The surface this nanobody covers on the DUF222 domain-containing protein is a mix of helices and loops, with hydrophobic side chains lying among charged and polar ones.

Target sequence: MDDSQVWETLGLAQAAYIAATSPAYDQVLTDVADRIQATGSIGKADIGALLFWKRLRADTRWVPRLMTLEEPEVRAVTTNAVKAVTDGSLTVPEAAYAGRGALTPLPGFRTGDALASALLLAAAPERMAVYDRRARAGLMTLGRTLSAAPGRYGRYMALVEELRLLAQRNGHVWSARNVDVALYCLGGPNQLSA

Starting nanobody (VHH): EVQLVESGGGLVQAGESLRLSCAASGSIVSKNMVGWYRQPPGKQREGVAAIRSTGETDYAESVKGRFAISKANAKNTVYLQMNSLRPEDTAVYYCKVFKGFRDYWGQGTQVTVSS

Predicted complex (target, then binder):
């Protein structure tokens, strides 16, 4: 696809998401983001809220291990992630790589990017985006590939930034979140066909 | 609570400059992305420029080199310096804040550029 076709497809997907989705769906994200802005860290209750928001299973073995940790111990780790993704001296892909890496000490965050990216999105709503299999499928629809090799979230955010700048060139001032909801819509089995 | 007050619009001649201001409540400008949009007569609202909490800026191609977005965190205010204005820049200009995954809009300020 050339850039004109990519933009048209991306714009239609974003508009379809907006038309189909209540702003209330993201109330959990809004509340968590406000607390992170106020505290500079992410606590255990907010990790649970984001697990809920992402519709991930809560009955996994890592959940009791995380909840057994003391709150200050968890916040010390998530403070590093928040600092990384809000550091303006880093590019968005560099911040994403560093923020993702900062979360690895927590139970449940060694592998996989879905929950980790939700934390990073809530910490830096203007810069970060959610990664999941639907977002990856959306990228493939646009002719972009994303390998599972180490550093995947940083490479994902480089692609998100490329698409965000494409939107800007076409007269739309988007956040990274605008890109990820479009990718999510494109990666769904029944999106844009209605 | 997010409150946005735009100012600085008016009638000017082509080639002149204007500076728009968006005053926000609280610490909004230091912590959140702020953008300027415009709605030309009979057209859809379009993005013009944005500044992130980090200070990173983005511009629409049609205004690059002529417009400059900046902010004063201490004044909780974002500015749009518009130079070398053209009749095509005539529009209602809106400030938008992206906070907590919601967009908050000002009421708009009219900019009219006569030839």
């Amino acid at each position: 696809m050339d850039d004109s076709q990519v933009w048209e497809t991306l714009g239609l997907a974003q508009a379809a998401y907006i038309a189909a989705t209540s702003p209330a769906y993201d109330q959990v994200l809004t509340d968590v983001a406000d607390r992170i802005q106020a505290t500079g860290s992410i606590g255990k209750a907010d990790i649970g809220a984001l697990l809920f928001w992402k519709r991930l299973r809560a009955d996994t073995r890592w959940v009791p291990r995380l909840m057994t940790l003391e709150e200050p111990e968890v916040r010390a780790v998530t403070t590093n992630a928040v600092k990384a993704v809000t550091d303006g001296s880093l590019t968005v892909p560099e911040a994403a790589y560093a923020g993702r890496g900062a979360l690895t000490p927590l139970p449940g965050f060694r592998t996989g990017d879905a929950l980790a990216s939700a934390l990073l999105l809530a910490a830096a709503p203007e810069r970060m985006a959610v990664y999941d299999r639907r977002a990856r499928a959306g990228l493939m629809t646009l002719g972009r590939t994303l390998s599972a090799a180490p550093g995947r979230y940083g490479r994902y955010m480089a692609l998100v930034e490329e698409l965000r700048l494409l939107a800007q060139r076409n007269g739309h001032v988007w956040s990274a979140r605008n890109v990820d909801v479009a990718l999510y819509c494109l990666g769904g089995p029944n999106q844009l066909s209605a | 609570e997010v409150q946005l007050v735009e100012s600085g619009g008016g009638l000017v001649q082509a080639g002149e400059s204007l500076r728009l201001s968006c005053a926000a409540s609280g610490s909004i400008v230091s912590k959140n992305m702020v953008g300027w949009y415009r709605q030309p007569p009979g057209k859809q609202r379009e993005g013009v420029a944005a500044i992130r909490s980090t200070g990173e800026t983005d511009y629409a191609e049609s205004v690059k080199g002529r417009f400059a977005i900046s902010k004063a965190n201490a004044k909780n205010t974002v500015y749009l310096q518009m130079n070398s204005l053209r009749p095509e820049d005539t529009a209602v200009y809106y400030c938008k804040v992206f906070k907590g995954f919601r967009d908050y809009w000002g009421q708009g300020t009219q900019v009219t550029v006569s030839s």

Every structure and binding effect here is computed, not measured. Numbering is sequential along each chain and follows no antibody scheme. Each step alters the best binder so far, called the reference.

## Step 1: M33I

M33 in CDR1 rests against target E126 and hydrogen-bonds to it through the backbone. Carrying M33I, the modeled complex appears far less stable than the reference. No reliable pose emerges; possibly a β-branched side chain fits poorly where flexible methionine sat.

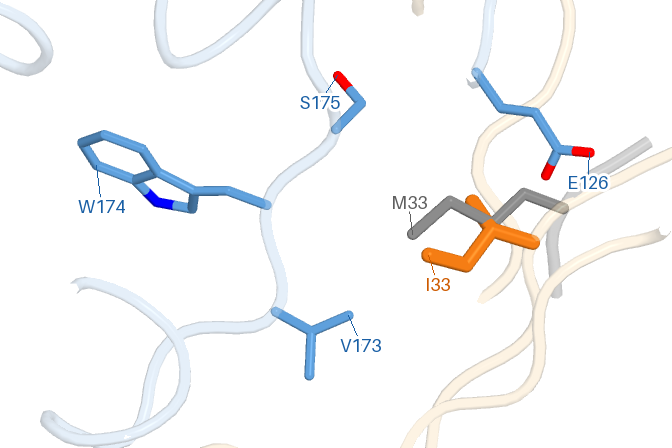
M33I near target E126, V173, W174 and S175, with the old side chain gray, the new one orange and target residues blue. In every panel, a dashed line is a polar contact in that particular model; the text follows the consensus of the predictions, so the two can differ.

## Step 2: A50M/Y59T

In CDR2, A50 grazes target V173, and the Y59 backbone hydrogen-bonds to target Q168. When A50M/Y59T is modeled, the complex is destabilized. M50 packs against V173 and T59 keeps the backbone bond, but binder N32 and R102 lose hydrogen bonds to target Q37 and Q27. The added bulk may nudge the binder, though neither substitution is tested alone.

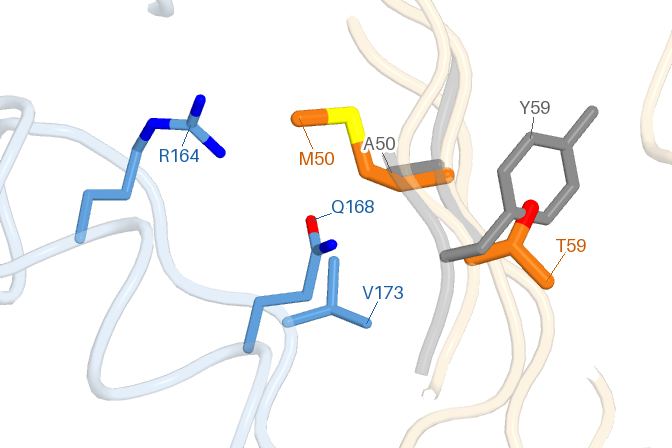
A50M/Y59T with target R164, Q168 and V173.

## Step 3: F101Y

F101 in CDR3 nestles among target L29, A33, L121, A122, P125 and R177. For the F101Y variant, predicted affinity falls sharply. The binder cannot be placed with confidence, probably because this largely nonpolar pocket offers little to compensate for burying a hydroxyl.

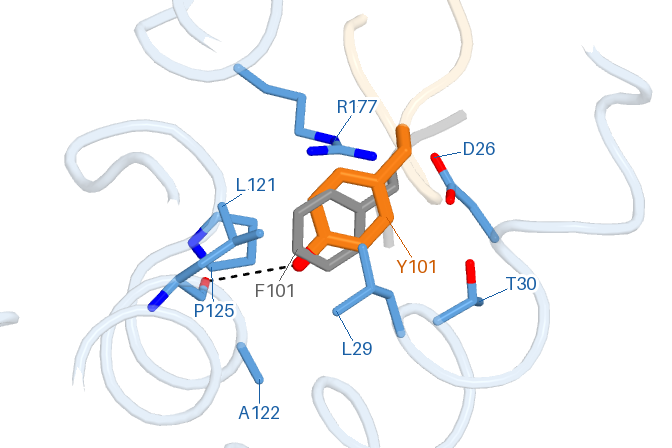
F101Y among target L29, L121, A122, P125 and R177.

## Step 4: K96I

K96, at the base of CDR3, has no consistent contact with the target. Incorporating K96I is expected to reduce affinity greatly. No convincing binding mode remains, which the starting contacts do not explain.

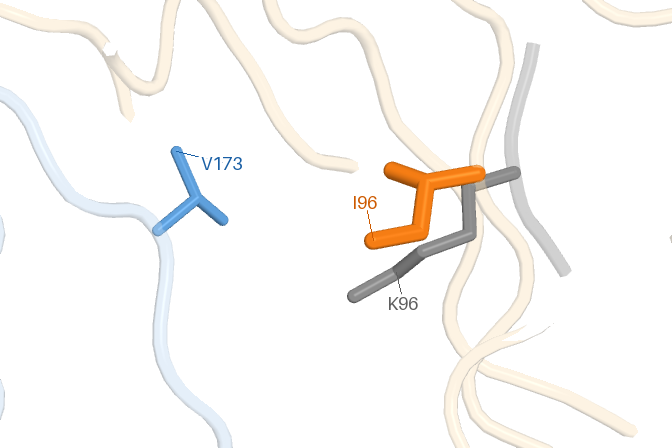
K96I beside target V173.

## Step 5: D58Y/G100A

D58 in CDR2 forms a salt bridge with target R164 and touches Q168, while the backbone of G100 in CDR3 hydrogen-bonds to target T30. The D58Y/G100A variant's predicted grip is much tighter than before. Y58 trades the salt bridge for packing against target Q168 and V173, plus a hydrogen bond to the Q168 backbone. A100 keeps the bond to T30, and binder R52 moves its hydrogen bond from the backbone of target E126 to that of W174.

The ring may cover this patch better, and alanine may stiffen CDR3, but their contributions cannot be separated. Both enter the reference.

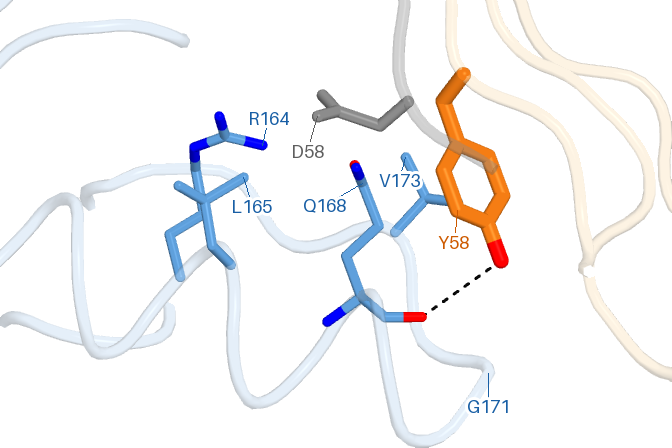
D58Y with target R164, Q168 and V173.

## Step 6: S53R

S53 in CDR2 hydrogen-bonds to target E126 through both backbone and hydroxyl. The S53R variant looks like a far worse binder in the model, with no dependable pose. Although arginine complements glutamate in charge, it is probably too long to reproduce serine's close-range bonding.

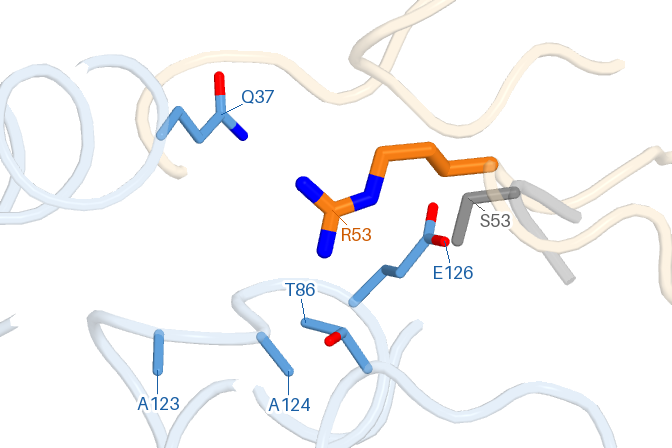
S53R near target Q37, T86 and E126.

## Step 7: M33R/R102S

The binder's M33 backbone bonds to target E126, and R102 in CDR3 leans on target T30. Carrying M33R/R102S, the computed complex appears less stable than the reference. R33 keeps the backbone bond and reaches target V173, while S102 hardly meets T30. Either the lost packing or a charge beside valine could be responsible.

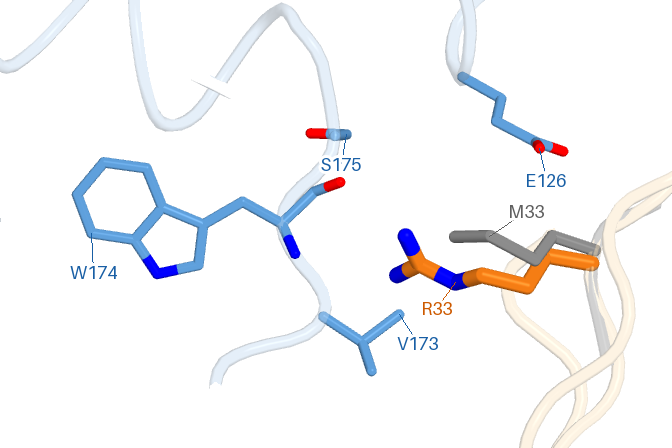
M33R with target E126, V173, W174 and S175.

## Step 8: T54Q

T54 in CDR2 sits against target loop residues G88 and R127. When T54Q is modeled, the complex is strongly destabilized, and its arrangement becomes uncertain. A longer polar side chain may find no partner here for its amide.

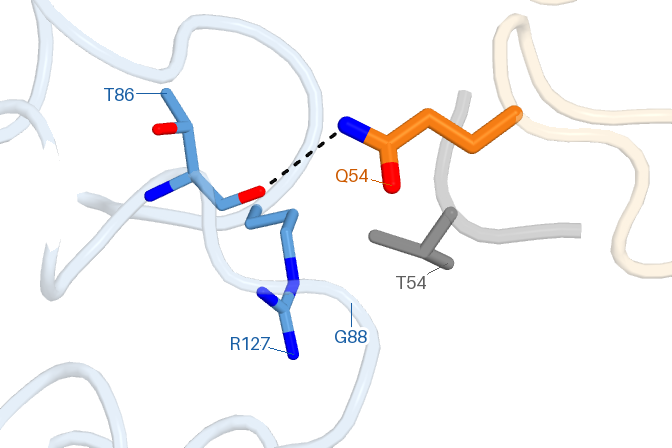
T54Q beside target T86, G88 and R127.

## Step 9: F98N

F98 in CDR3 lies across target P125, E126 and S175. For the F98N variant, computed affinity falls steeply. N98 makes no lasting contact, and binder F101 loses touch with target A122. A small amide seems unable to replace a ring spanning two target loops.

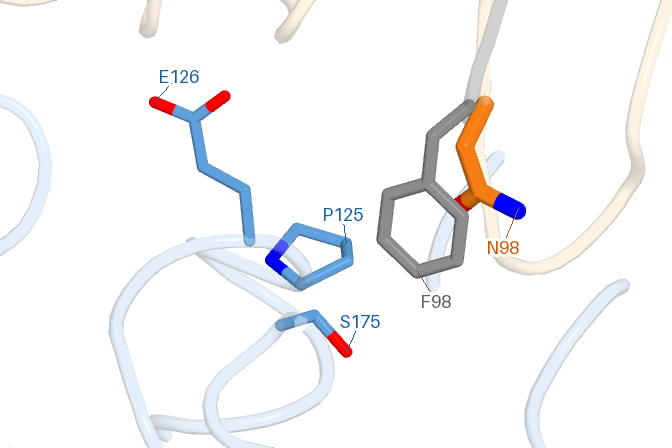
F98N with target P125, E126 and S175.

## Step 10: S53H

Binder S53 still holds target E126 by backbone and side-chain hydrogen bonds. Incorporating S53H is predicted to reduce affinity severely. As with arginine, no credible pose results, suggesting that this position needs serine's small size, its hydroxyl, or both.

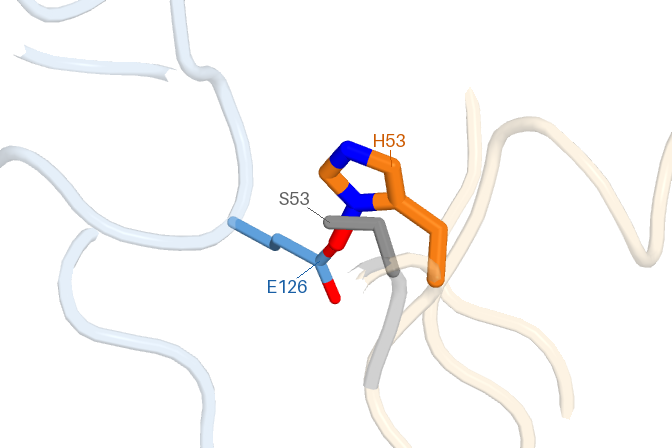
S53H beside target E126.

## Step 11: Y59L

In the current reference, Y59 in CDR2 has no persistent target contact. The Y59L variant's modeled grip is tighter than before. L59 has no persistent contact either, so any benefit is presumably indirect, perhaps through the positioning of neighboring Y58. The substitution is carried forward.

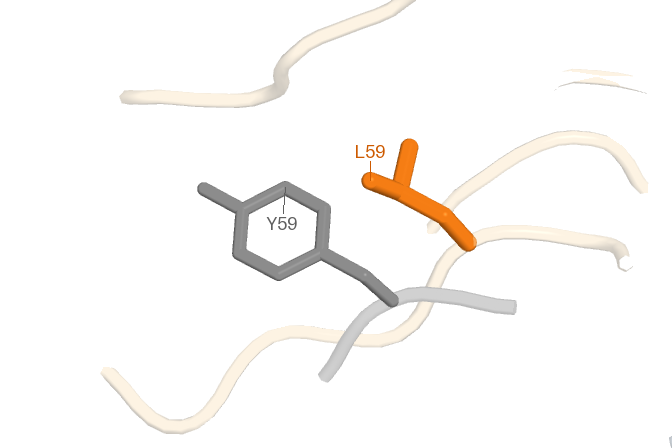
Y59L, with no target residue close enough to draw.

## Step 12: F98W/R102F

In CDR3, F98 covers target P125, E126 and S175, and R102 touches target T30. The F98W/R102F variant looks like a much worse binder in the prediction, which gives no trustworthy pose. Tryptophan may be too large, or the arginine may be missed; the pair leaves this open.

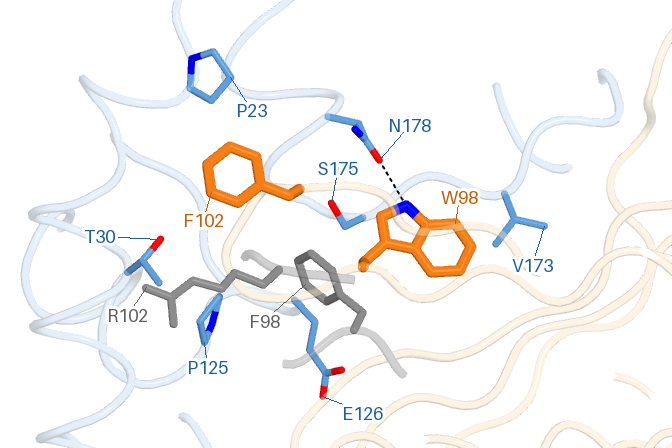
F98W/R102F with target P23, T30, P125, E126 and S175.

## Step 13: A100F

Binder A100 now tucks against target helix residues A33 and D34. Carrying A100F, the modeled complex appears far less stable than the reference. F100 contacts target T30, A33 and P125, but the binder shifts. Despite new hydrogen bonds from its framework, it loses those from N32 to target Q37 and from R52 to target Q168 and W174. The ring probably needs more room than this site allows.

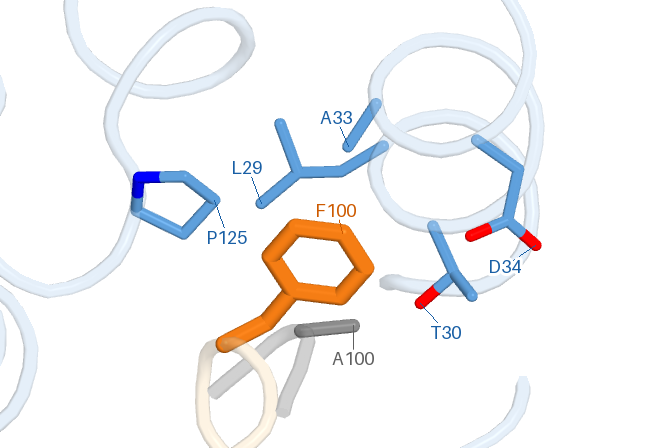
A100F near target T30, A33, D34 and P125, with the old binder laid onto the new pose.

## Step 14: R52M/F98T

R52 in CDR2 hydrogen-bonds to target Q168 and the W174 backbone, while lying against the like-charged R164. Binder F98 spans target P125, E126 and S175. When R52M/F98T is modeled, the complex is greatly destabilized and has no well-defined pose. Any relief of repulsion is apparently outweighed by losing the hydrogen bonds, the ring, or both.

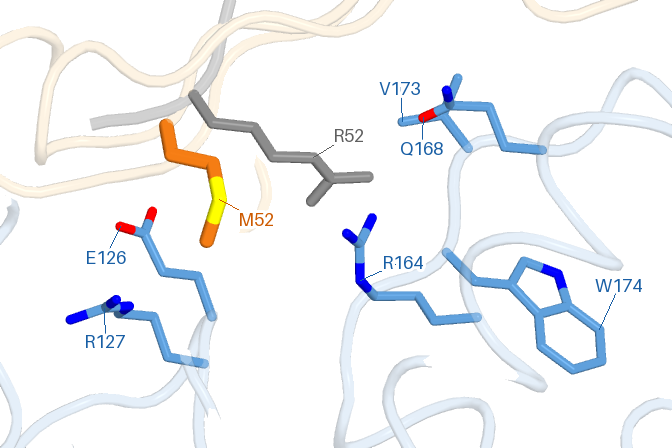
R52M with target E126, R164, Q168 and W174.

## Step 15: V29S

V29 in CDR1 makes no regular contact with the target. For the V29S variant, predicted affinity rises. S29 hydrogen-bonds to target Q37, which binder N32 releases, and the pose shifts. Binder M33 exchanges its backbone bond to target E126 for packing against E126 and S175, and framework Y37 meets target H172. The new hydroxyl plausibly suits the glutamine amide, though the repositioning may also help. V29S joins the reference.

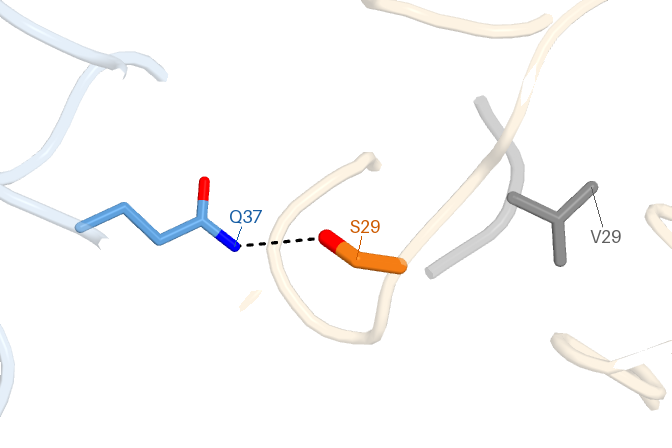
V29S beside target Q37, with the old binder laid onto the new pose.

## Step 16: T54L

Binder T54 still touches target G88 and R127. Incorporating T54L is expected to leave affinity about the same. L54 keeps only the R127 contact. Since glutamine fared poorly here, nonpolar bulk may be easier to accommodate than an amide, although the reference has changed in between. Threonine stays.

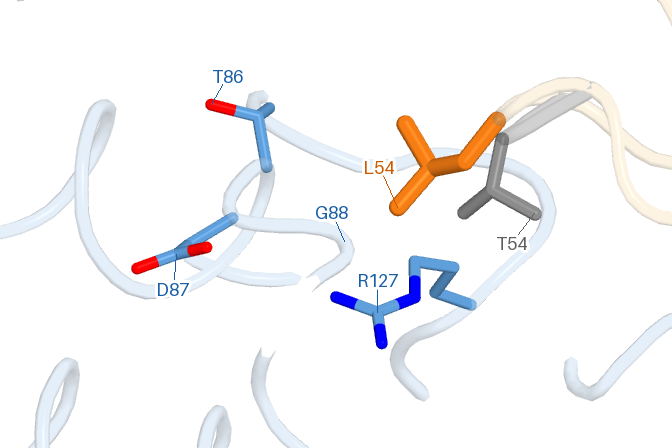
T54L with target T86, D87, G88 and R127.

## Step 17: M33Y

Binder M33 now rests on target E126 and S175. The M33Y variant's predicted grip is looser than before. Y33 adds contacts with target V173 and W174, and binder R52 gains a salt bridge to target E161. However, the hydrogen bonds from binder S29 to target Q37 and from R52 to the W174 backbone disappear. Accommodating the ring seems to cost more than its packing returns.

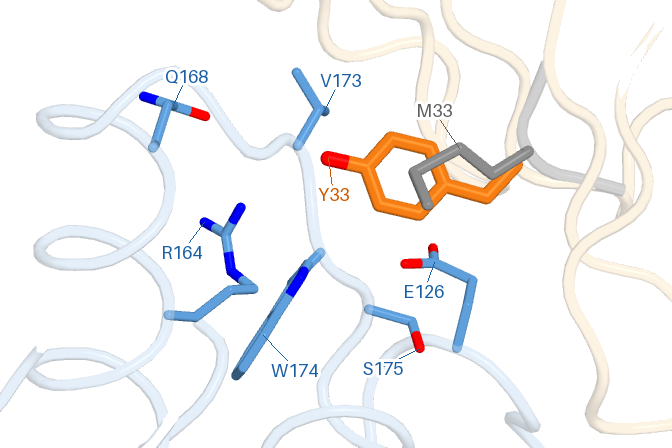
M33Y with target E126, V173, W174 and S175.

## What the predictions favor

The best design is V29S/D58Y/Y59L/G100A, which has a confidently modeled interface and is predicted to bind far better than the start.

Its sequence: EVQLVESGGGLVQAGESLRLSCAASGSISSKNMVGWYRQPPGKQREGVAAIRSTGETYLAESVKGRFAISKANAKNTVYLQMNSLRPEDTAVYYCKVFKAFRDYWGQGTQVTVSS

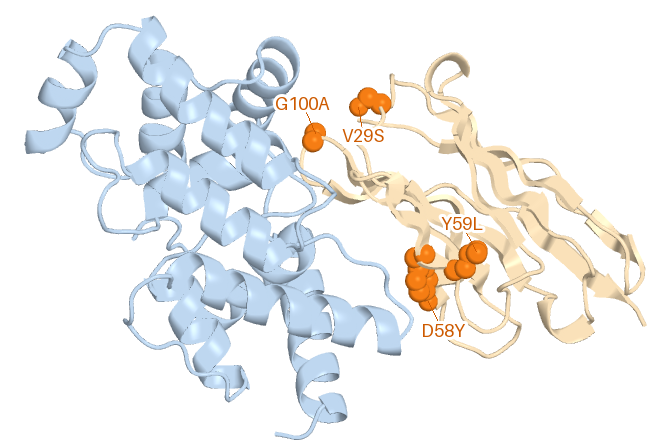
The final complex, with the target pale blue, the binder pale orange and side chains that differ from the start as orange spheres.

The predictions favor two phenylalanines in CDR3: F101 in the target pocket lined by L29, A33, L121 and P125, and F98 across target P125, E126 and S175. Around target E126, they favor a small hydrogen-bonding S53, a flexible M33 and R52, which forms a salt bridge to it in the final model. Binder Y37, G47 and K96 hydrogen-bond to the target backbone at G171 or V173, which may explain the sensitivity of K96.

Elsewhere on the binder, the models prefer serine at 29 facing target Q37, leucine at 59, and the pairing of an aromatic Y58 over target Q168 and V173 with a small A100. Position 54 accepts threonine or leucine. They disfavor bulk at 53 or 100, a hydroxyl on the ring at 101, an amide at 54 or 98, and isoleucine or tyrosine at 33. Extra packing tends not to pay when it displaces hydrogen bonds elsewhere in the interface.